# Designing a minibinder for an Eikenella lytic transglycosylase

A phenylalanine stands out from a helix of the target, a lytic transglycosylase from Eikenella, with a tryptophan and a tyrosine nearby. A 69-residue minibinder is modelled against this aromatic site and edited step by step, with each variant compared with the running best. All structures and binding effects described here come from computation, not experiment.

Target sequence: MKRPLPLLAALFLLTACQKDAAMPTATSSPTPPKTNEEILAAAEEHLAAYRYFDAAAWAYELKQRGVALPPRLQAVLDEERYNPAAPICTGSIYHLQPQQLARVQSLAEHGDRAAAHRLWQYYTFSAPNRDTAEGQAAADYWVKQAGEPE

Starting binder sequence: SMSWPEANEIFEKNEGNIESIERDEDEEGRISLYIKFKDGSSLTVDQEDPDQRLLFEYYMILYKKMKRR

The predicted pose of the binder on its target:
């Protein structure tokens, strides 16, 4: 039962990862089931792009299937403390923990363009970065260092 | 409803490929975003559609960033 009654609850959903208990059900455009090999490849691709949340989510799926994880995927799964029941929003997906941020920033400062792109994601989408002048300037700086054409 | 992996694939596929984002607001204050991509394709994302929640959050952030300039 979707009701527009609690206007204040809708406002909270716009600012934070509140509970998404209204996120129940069948998607309108499901993807075909992925094989274990495809999931492993996706997890590794995300890890190489410093997208730790995405890598952890795919590693969790492998674990649920009983597939042994490579050590680096097990490490990211542990570090992220991935919880499939936790609310998901764009800001939390692109967040970097302090130790992750330090690593990614060091790599980007030494010419790693994927790390620079990843910092652009961090400053663009995570709160409070997206709403501060400092965060917005950092996003603009790192997209240039990444060499992104757009 | 669209899952995170499905939404993320759309974001990554079209990142850097955005030509424009137009914002429309109906009489009830409901926001819709019209995203035009450089390849001529388009996507409409409605604030009130729970299946598009993550898409709406993503493109609304980008819309605000583009308008800030």
């Amino acid at each position: 039962m979707k009701r527009p009654l609690p206007l204040l609850a809708a406002l909270f959903l716009l600012t934070a990862c509140q509970k998404d208990a209204a996120m129940p059900t069948a998607t309108s455009s499901p993807t075909p089931p992925k094989t274990n090999e495809e999931i492993l490849a996706a997890a590794e691709e995300h890890l190489a792009a410093y997208r730790y949340f995405d890598a952890a989510a795919w590693a969790y799926e492998l674990k649920q299937r009983g597939v042994a994880l490579p050590p680096r995927l097990q490490a990211v799964l542990d570090e992220e403390r991935y919880n499939p029941a936790a609310p998901i929003c764009t800001g939390s997906i692109y967040h970097l923990q302090p130790q992750q941020l330090a690593r990614v920033q060091s790599l980007a400062e030494h010419g790693d363009r994927a790390a620079a792109h990843r910092l652009w994601q961090y400053y663009t989408f995570s709160a409070p970065n997206r709403d501060t002048a400092e965060g917005q300037a950092a996003a603009d700086y790192w997209v240039k260092q990444a060499g992104e054409p757009e | 409803s669209m899952s995170w992996p499905e939404a993320n694939e759309i974001f990554e596929k079209n990142e850097g490929n955005i030509e424009s984002i137009e914002r429309d607001e109906d009489e009830e204050g409901r926001i819709s975003l019209y995203i035009k991509f450089k390849d001529g394709s388009s996507l409409t994302v409605d604030q009130e559609d729970p299946d598009q929640r993550l898409l709406f959050e993503y493109y609304m952030i980008l819309y605000k960033k583009m308008k800030r300039r």

The binder presents two helices. On the first, Trp4 rests against the target's Phe53, Asp54 and Ile93. On the second, Tyr58, Ile61 and Leu62 surround the target's Phe125, while Glu57 hydrogen bonds to its Thr90.

## 1. Positions 62 and 65

Relative to the running best, changing leucine 62 to tyrosine and lysine 65 to leucine makes a far poorer predicted binder. Both positions are on the second helix. Leu62 lies against the target's Phe125, but tyrosine finds no steady partner. Leu65 gives up the lysine's salt bridge to the target's Asp140 and only grazes Trp120. The binder moves and loses hydrogen bonds elsewhere, and either edit could be responsible.

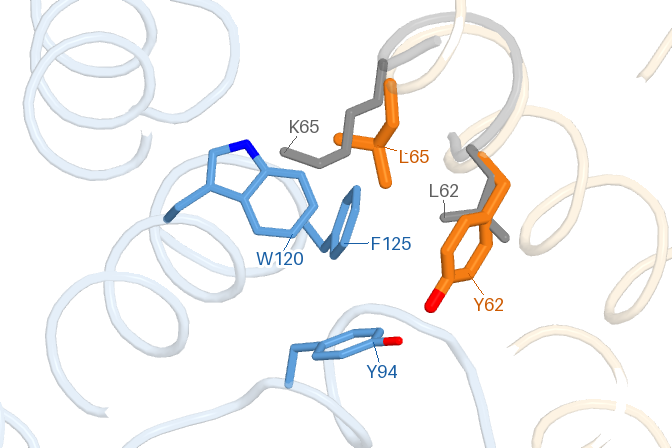
Lysine 65 to leucine and leucine 62 to tyrosine near the target's Trp120 and Phe125, with the old binder laid onto the new pose, old side chains gray, new ones orange and target residues blue. Here and below, any dashes link polar atoms that lie close in one sampled model; some don't hold up in repeat predictions, and the text doesn't count them.

## 2. Positions 6 and 57

With glutamate 6 to lysine and glutamate 57 to proline, predicted binding worsens sharply. No reliable complex emerges. The binder's Glu6 only brushes the target, whereas Glu57 touches the target's Cys89 and hydrogen bonds to both the backbone and side chain of Thr90. Proline cannot replace those bonds and tends to break helices, making it the likelier cause, although the edits are not tested apart.

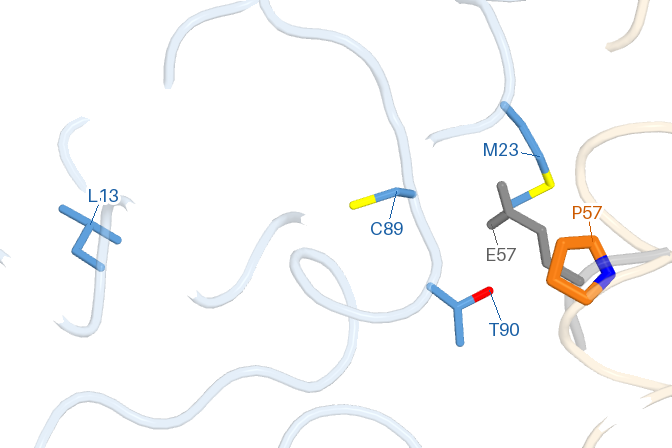
Glutamate 57 to proline, beside the target's Cys89 and Thr90.

## 3. Positions 54 and 61

The binder is changed by leucine 54 to methionine and isoleucine 61 to lysine. What follows is a severe predicted impairment. On the second helix, Leu54 normally meets the target's Ile88 and Cys89, while Ile61 sits among Thr90, Thr124, Phe125 and Arg130. The variant has no dependable placement. Burying a positive charge near the target's arginine could be costly, but methionine may also contribute.

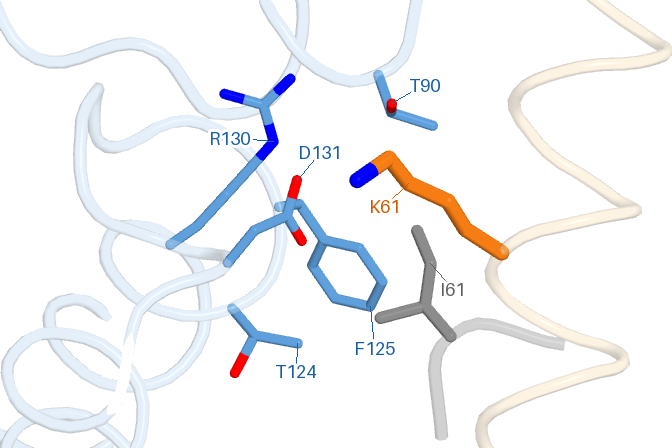
Isoleucine 61 to lysine, among the target's Thr90, Thr124, Phe125 and Arg130.

## 4. Position 16

The glycine 16 to alanine variant is predicted to underperform the running best. Neither residue makes steady contact from this binder loop, so direct interactions do not explain the result. Glycine allows backbone angles that alanine disfavors, and the loop may need them. The binder shifts, separating its Glu9, Leu54 and Tyr58 from the target's Lys34, Cys89 and Tyr94, respectively.

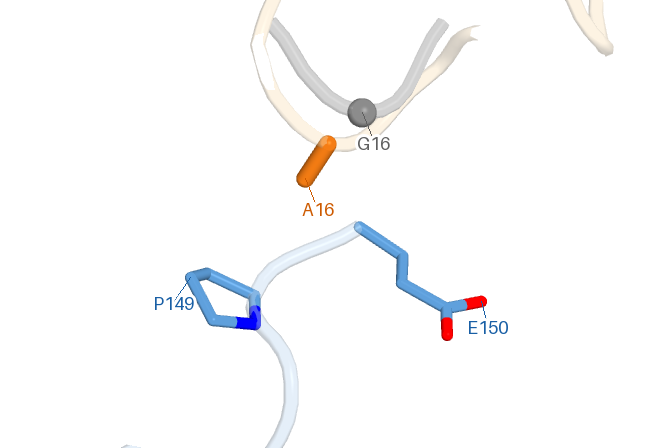
Glycine 16 to alanine, with the target's Pro149 and Glu150.

## 5. Position 54

Once leucine 54 to tyrosine is in place, the binder is expected to bind more loosely. The ring meets the target's Met23 instead of Ile88 and Cys89. As the binder moves, its first helix gains contacts, but its Arg53, Glu57 and Tyr58 lose theirs with the target's Ile88, Cys89 and Tyr94. Tyrosine may be too bulky for the space leucine fills.

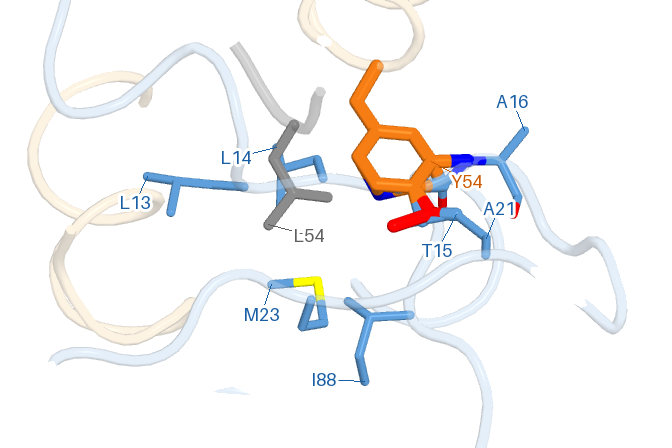
Leucine 54 to tyrosine, near the target's Met23 and Ile88.

## 6. Position 53

Against the running best, arginine 53 to isoleucine makes a poorer predicted binder. From the second helix, Arg53 forms a salt bridge with the target's Asp20 and a hydrogen bond to the backbone of Ile88. The short, nonpolar isoleucine can do neither and has no lasting contact. The binder also changes position, suggesting that arginine's reach helps to seat it.

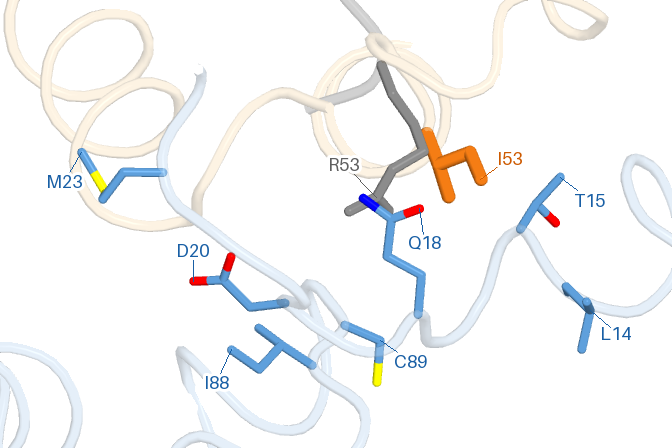
Arginine 53 to isoleucine, near the target's Asp20 and Ile88.

## 7. Positions 6 and 68

With glutamate 6 to proline and arginine 68 to isoleucine, predicted binding worsens greatly. The complex can no longer be modelled with confidence. Proline may disturb the binder's first helix, where Glu6 skims the target's Ser29, Pro30 and Thr31. In the binder's tail, isoleucine cannot reproduce the hydrogen bond from Arg68 to the target's Gln136. The two effects cannot be separated.

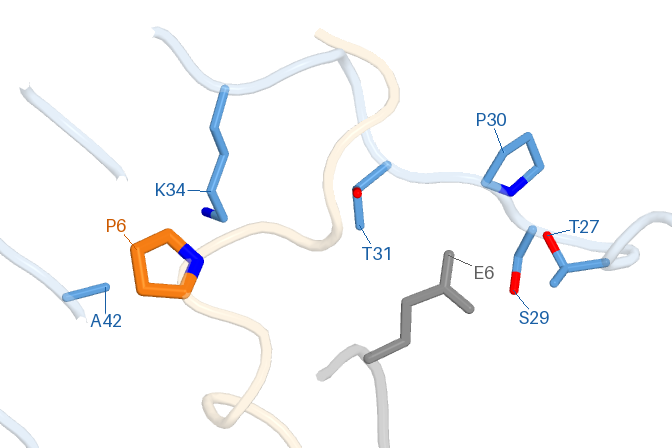
Glutamate 6 to proline near the target's Ser29, Pro30 and Thr31, with the variant laid onto the earlier design's pose.

## 8. Positions 9 and 62

The next edits are glutamate 9 to arginine and leucine 62 to tryptophan. The predicted result is a large impairment. Glu9, on the first helix, pairs with the target's Lys34, so arginine would bring like charges together. Tryptophan puts a much larger side chain where leucine meets the target's Phe125. Either could explain why no convincing binding arrangement is found.

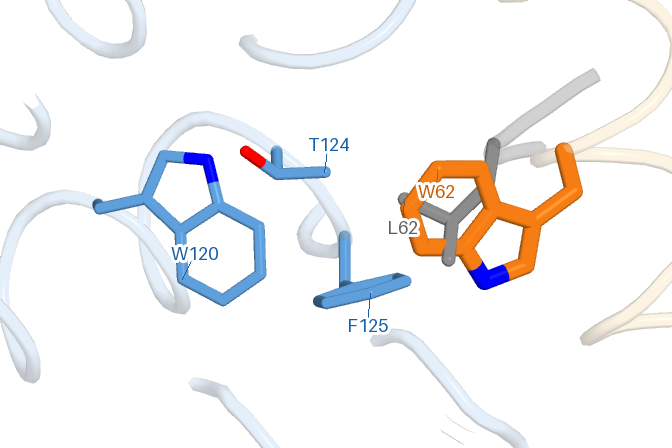
Leucine 62 to tryptophan, beside the target's Trp120, Thr124 and Phe125.

## 9. Positions 12 and 47

The variant with glutamate 12 to tryptophan and glutamine 47 to serine roughly parallels the running best in predicted binding. On the first helix, Trp12 replaces a salt bridge to the target's Arg51 with packing against Arg51 and His46. Loop position 47 loses only a glancing contact with the target's Leu14. Gains and losses elsewhere may cancel. The salt bridge looks replaceable, but the starting design remains the running best.

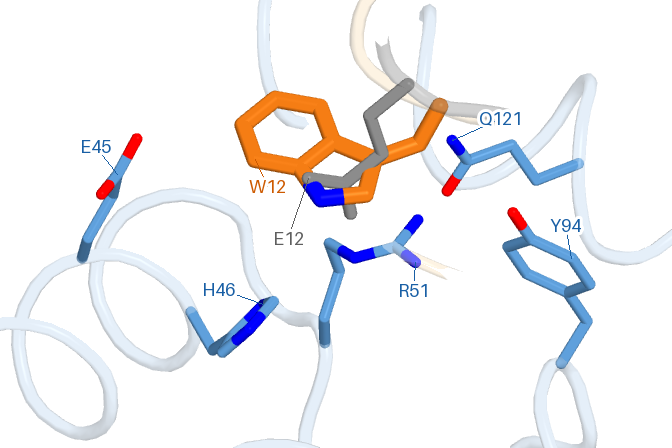
Glutamate 12 to tryptophan, near the target's His46 and Arg51.

## 10. Positions 8 and 65

With asparagine 8 to serine and lysine 65 to arginine in place, the binder is expected to bind more tightly. On the first helix, Ser8 hydrogen bonds to the target's Arg51, whereas asparagine bonds to Tyr94. Arg65 preserves the salt bridge to the target's Asp140, and the binder's Leu62 gains contact with Trp120. Both edits keep their position's general chemistry, and neither can be credited alone. Both are carried forward.

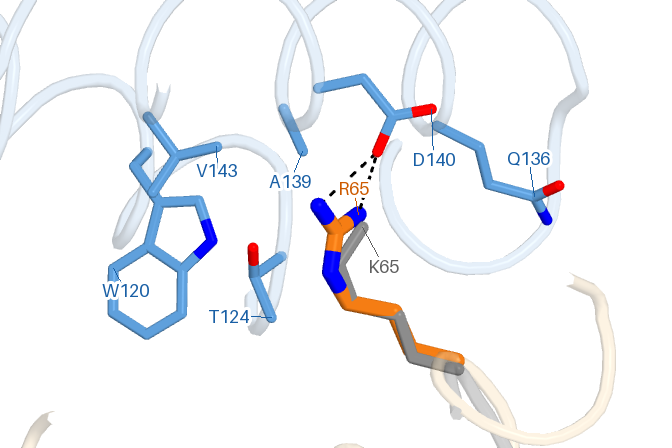
Lysine 65 to arginine, near the target's Trp120, Gln136 and Asp140.

## 11. Position 4

Relative to the running best, tryptophan 4 to tyrosine makes a better predicted binder. Tyrosine keeps the contacts with the target's Phe53 and Ile93, along with the hydrogen bond that tryptophan makes to Asp54 in the running best. It also reaches Ala57 and Ile88. The narrower ring seems to fit this largely hydrophobic patch more closely while still satisfying the aspartate. The edit is retained.

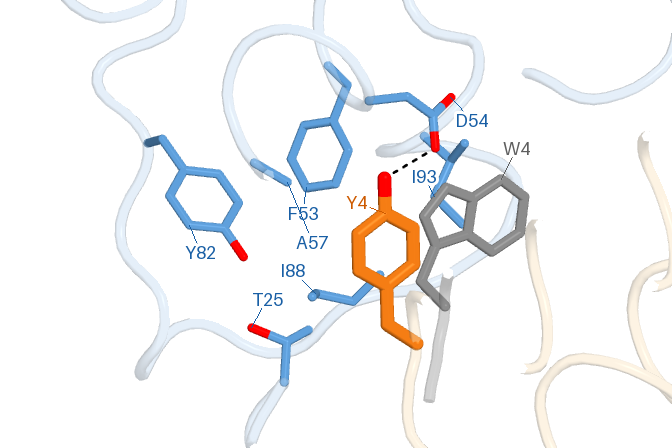
Tryptophan 4 to tyrosine, among the target's Phe53, Asp54, Ala57, Ile88 and Ile93.

## 12. Positions 8 and 12

With serine 8 to threonine and glutamate 12 to leucine, predicted binding improves. Ser8, by now hydrogen bonded to the target's Asp54, gives way to a threonine that makes only light contact. Glu12 pairs with the target's Arg51 and bonds to Tyr94, but also lies close to the negative Asp54. Leucine gives up the bonds, removes the repulsion and still rests against Arg51.

The binder resettles so that its Phe11 meets the target's Phe125, Leu54 meets Ile93, and Tyr58 hydrogen bonds to Tyr94. These gains may outweigh the lost bonds, though they cannot be assigned to one edit. The pair enters the running best.

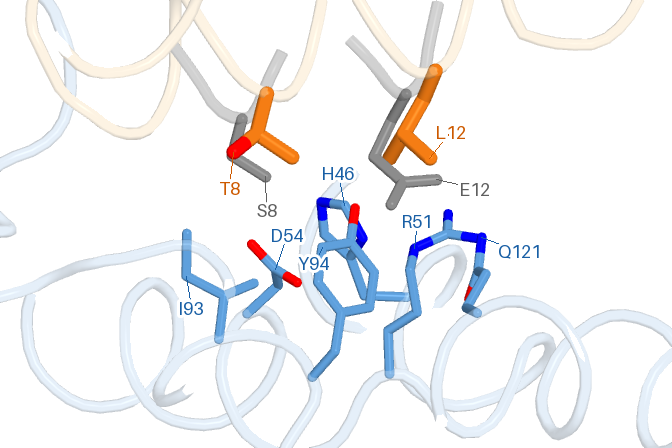
Glutamate 12 to leucine and serine 8 to threonine, near the target's Arg51, Asp54 and Tyr94.

## 13. Positions 12 and 65

The binder is changed by leucine 12 to tyrosine and arginine 65 to histidine. What follows for predicted binding is impairment. Tyr12 adds contacts with the target's His46 and Tyr94 and a hydrogen bond to Asp54. In the running best, Arg65 bonds to the backbone of the target's Tyr123 and Arg130 and touches Thr124 and Gln136, but the shorter histidine keeps only Thr124. The binder shifts and loses its Phe11 contact and Tyr58 hydrogen bond. Extra contacts at one position need not improve the whole interface.

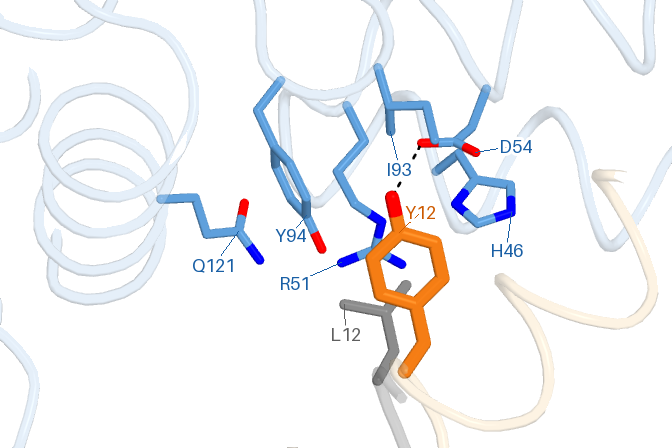
Leucine 12 to tyrosine, among the target's His46, Arg51, Asp54 and Tyr94.

## 14. Position 65

The arginine 65 to lysine variant is predicted to bind about as well as the running best. Lysine trades arginine's backbone hydrogen bonds for a salt bridge to the target's Asp140, and a shift lets the binder's Glu6 bond to the target's Ser29. Either long, positive side chain appears to find suitable partners here. Arginine stays.

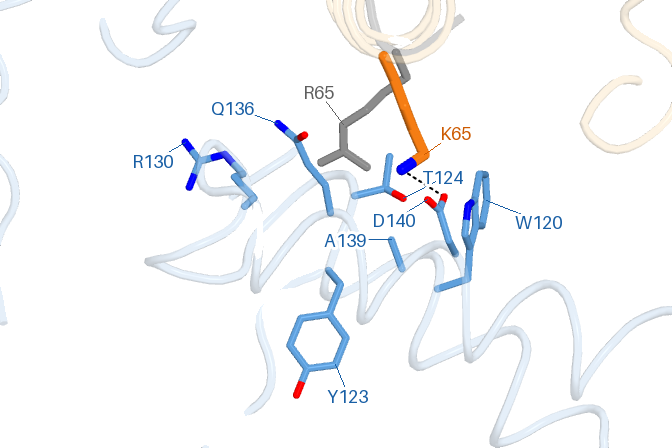
Arginine 65 to lysine, near the target's Tyr123, Arg130 and Asp140.

## 15. Position 62

Once leucine 62 to phenylalanine is introduced, the binder is expected to bind much more loosely. The ring touches the same target residues as leucine, Trp120 and Phe125, but the binder moves. Its Glu15 loses a hydrogen bond to the target's Gln121 and approaches the like-charged Glu148. This single edit suggests that a rigid aromatic ring fits poorly here, consistent with the earlier tyrosine and tryptophan variants.

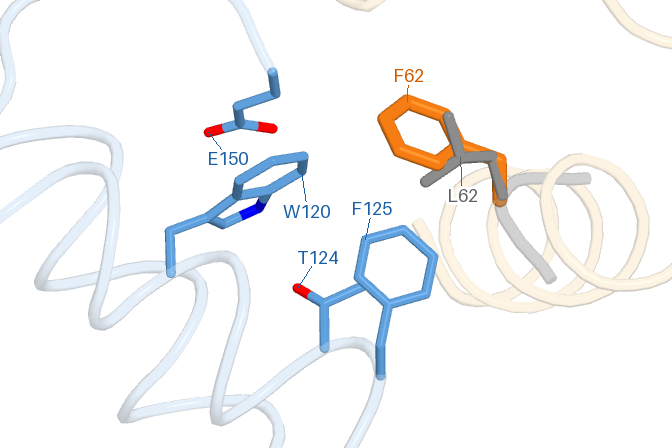
Leucine 62 to phenylalanine, beside the target's Trp120 and Phe125.

## 16. Positions 57 and 65

Compared with the running best, glutamate 57 to aspartate and arginine 65 to proline make a far poorer predicted binder. The modelling yields no trustworthy complex. Aspartate keeps the charge but may be too short to reach the target's Thr90. Proline removes arginine's hydrogen bonds and may distort the end of the second helix. Either edit could account for the loss.

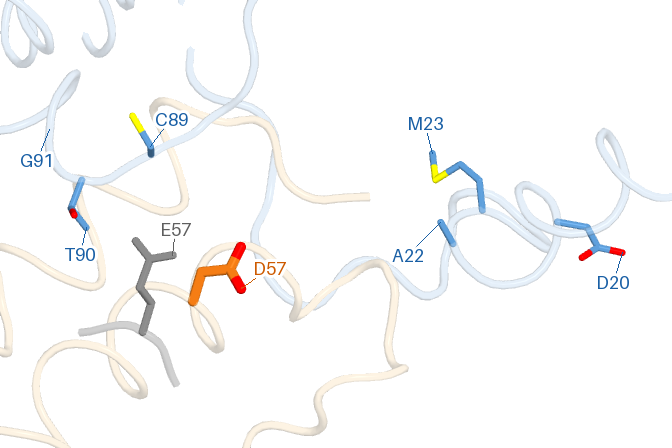
Glutamate 57 to aspartate, near the target's Cys89 and Thr90.

## 17. Position 68

With arginine 68 to phenylalanine, predicted binding worsens. In the running best, this tail arginine forms a salt bridge with the target's Asp140. Phenylalanine finds no stable partner, and the binder shifts. The lost charge and the bulky ring are both possible causes.

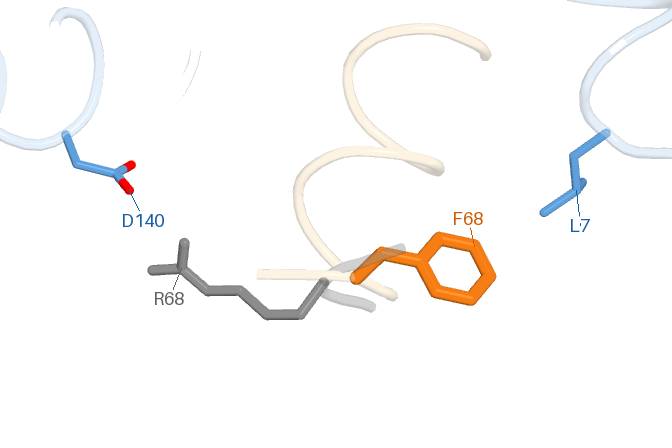
Arginine 68 to phenylalanine, with the target's Leu7 and Asp140.

## 18. Position 12

The edit is leucine 12 to arginine, and the predicted consequence is a large impairment. Arg12 gains a salt bridge to the target's Asp54 but presses a positive charge against Arg51. The binder moves, and Phe11 and Tyr58 lose their links to the target's Phe125 and Tyr94. With opposite target charges side by side, either charge on the binder probably meets some repulsion, which leucine avoids.

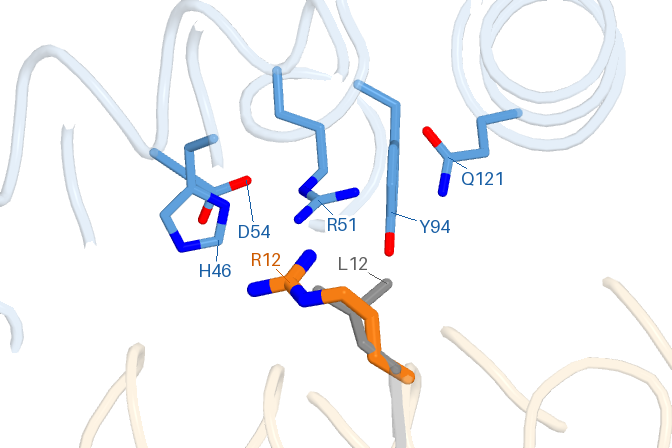
Leucine 12 to arginine, near the target's Arg51 and Asp54.

## 19. Position 68

The arginine 68 to leucine variant roughly matches the running best in predicted binding. Leucine loses the salt bridge to the target's Asp140 and only brushes Gln136. That bridge therefore seems dispensable, and the phenylalanine result may owe more to the ring than to the missing charge, although the contacts do not show how. Arginine is kept.

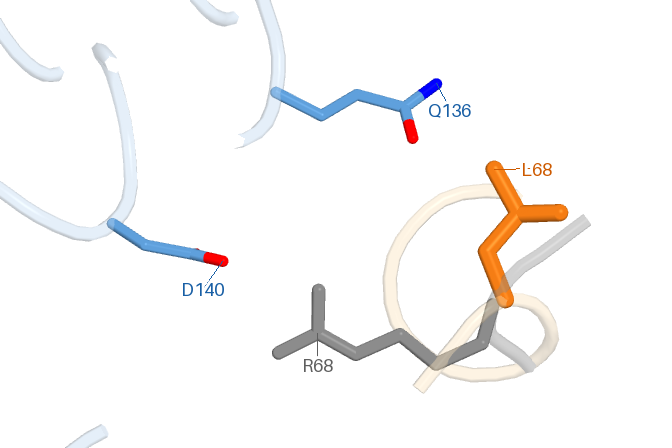
Arginine 68 to leucine, near the target's Gln136 and Asp140.

## What the target favors

The best design overall is variant 12, which is predicted to bind far better than the start and has a confidently modelled interface. It carries tryptophan 4 to tyrosine, asparagine 8 to threonine, glutamate 12 to leucine and lysine 65 to arginine.

Final binder sequence: SMSYPEATEIFLKNEGNIESIERDEDEEGRISLYIKFKDGSSLTVDQEDPDQRLLFEYYMILYKRMKRR

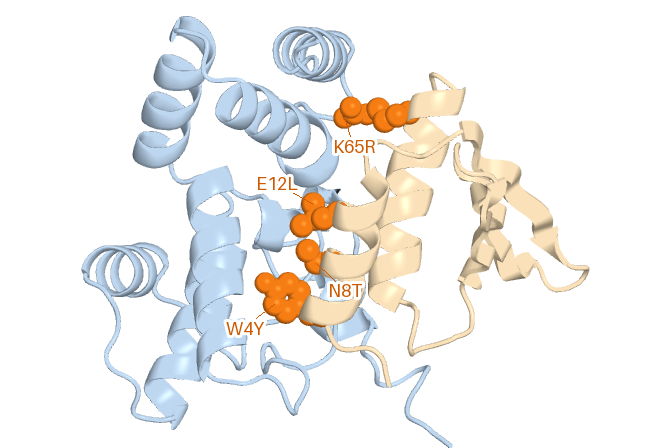
The whole final complex, with the target pale blue, the binder pale orange and the side chains that differ from the start as orange spheres.

On the binder's first helix, the predictions favor tyrosine at 4, where it fills a hydrophobic patch and bonds to the target's Asp54. They favor an uncharged residue such as leucine at 12, beside the target's Arg51. Threonine at 8 is supported only together with that leucine. The binder's Phe11 and Glu15 add contacts around the target's Phe125 and Trp120, and the following loop prefers glycine to alanine at 16.

On the second helix, the modelled interface rests on Leu54, Tyr58, Ile61 and Leu62, with the last three gathered around the target's Phe125. Arg53 bonds to the backbone of the target's Ile88, and Glu57 to Thr90, though edits at 57 and 61 are tested only in pairs. Position 65 suits arginine or lysine, while 68 accepts arginine or leucine.

The predictions argue against aromatic rings at 54, 62 and 68, against shortening Arg53 to isoleucine, and against a positive charge at 12. Helical prolines and lysine at 61 also look risky, on the weaker evidence of paired edits.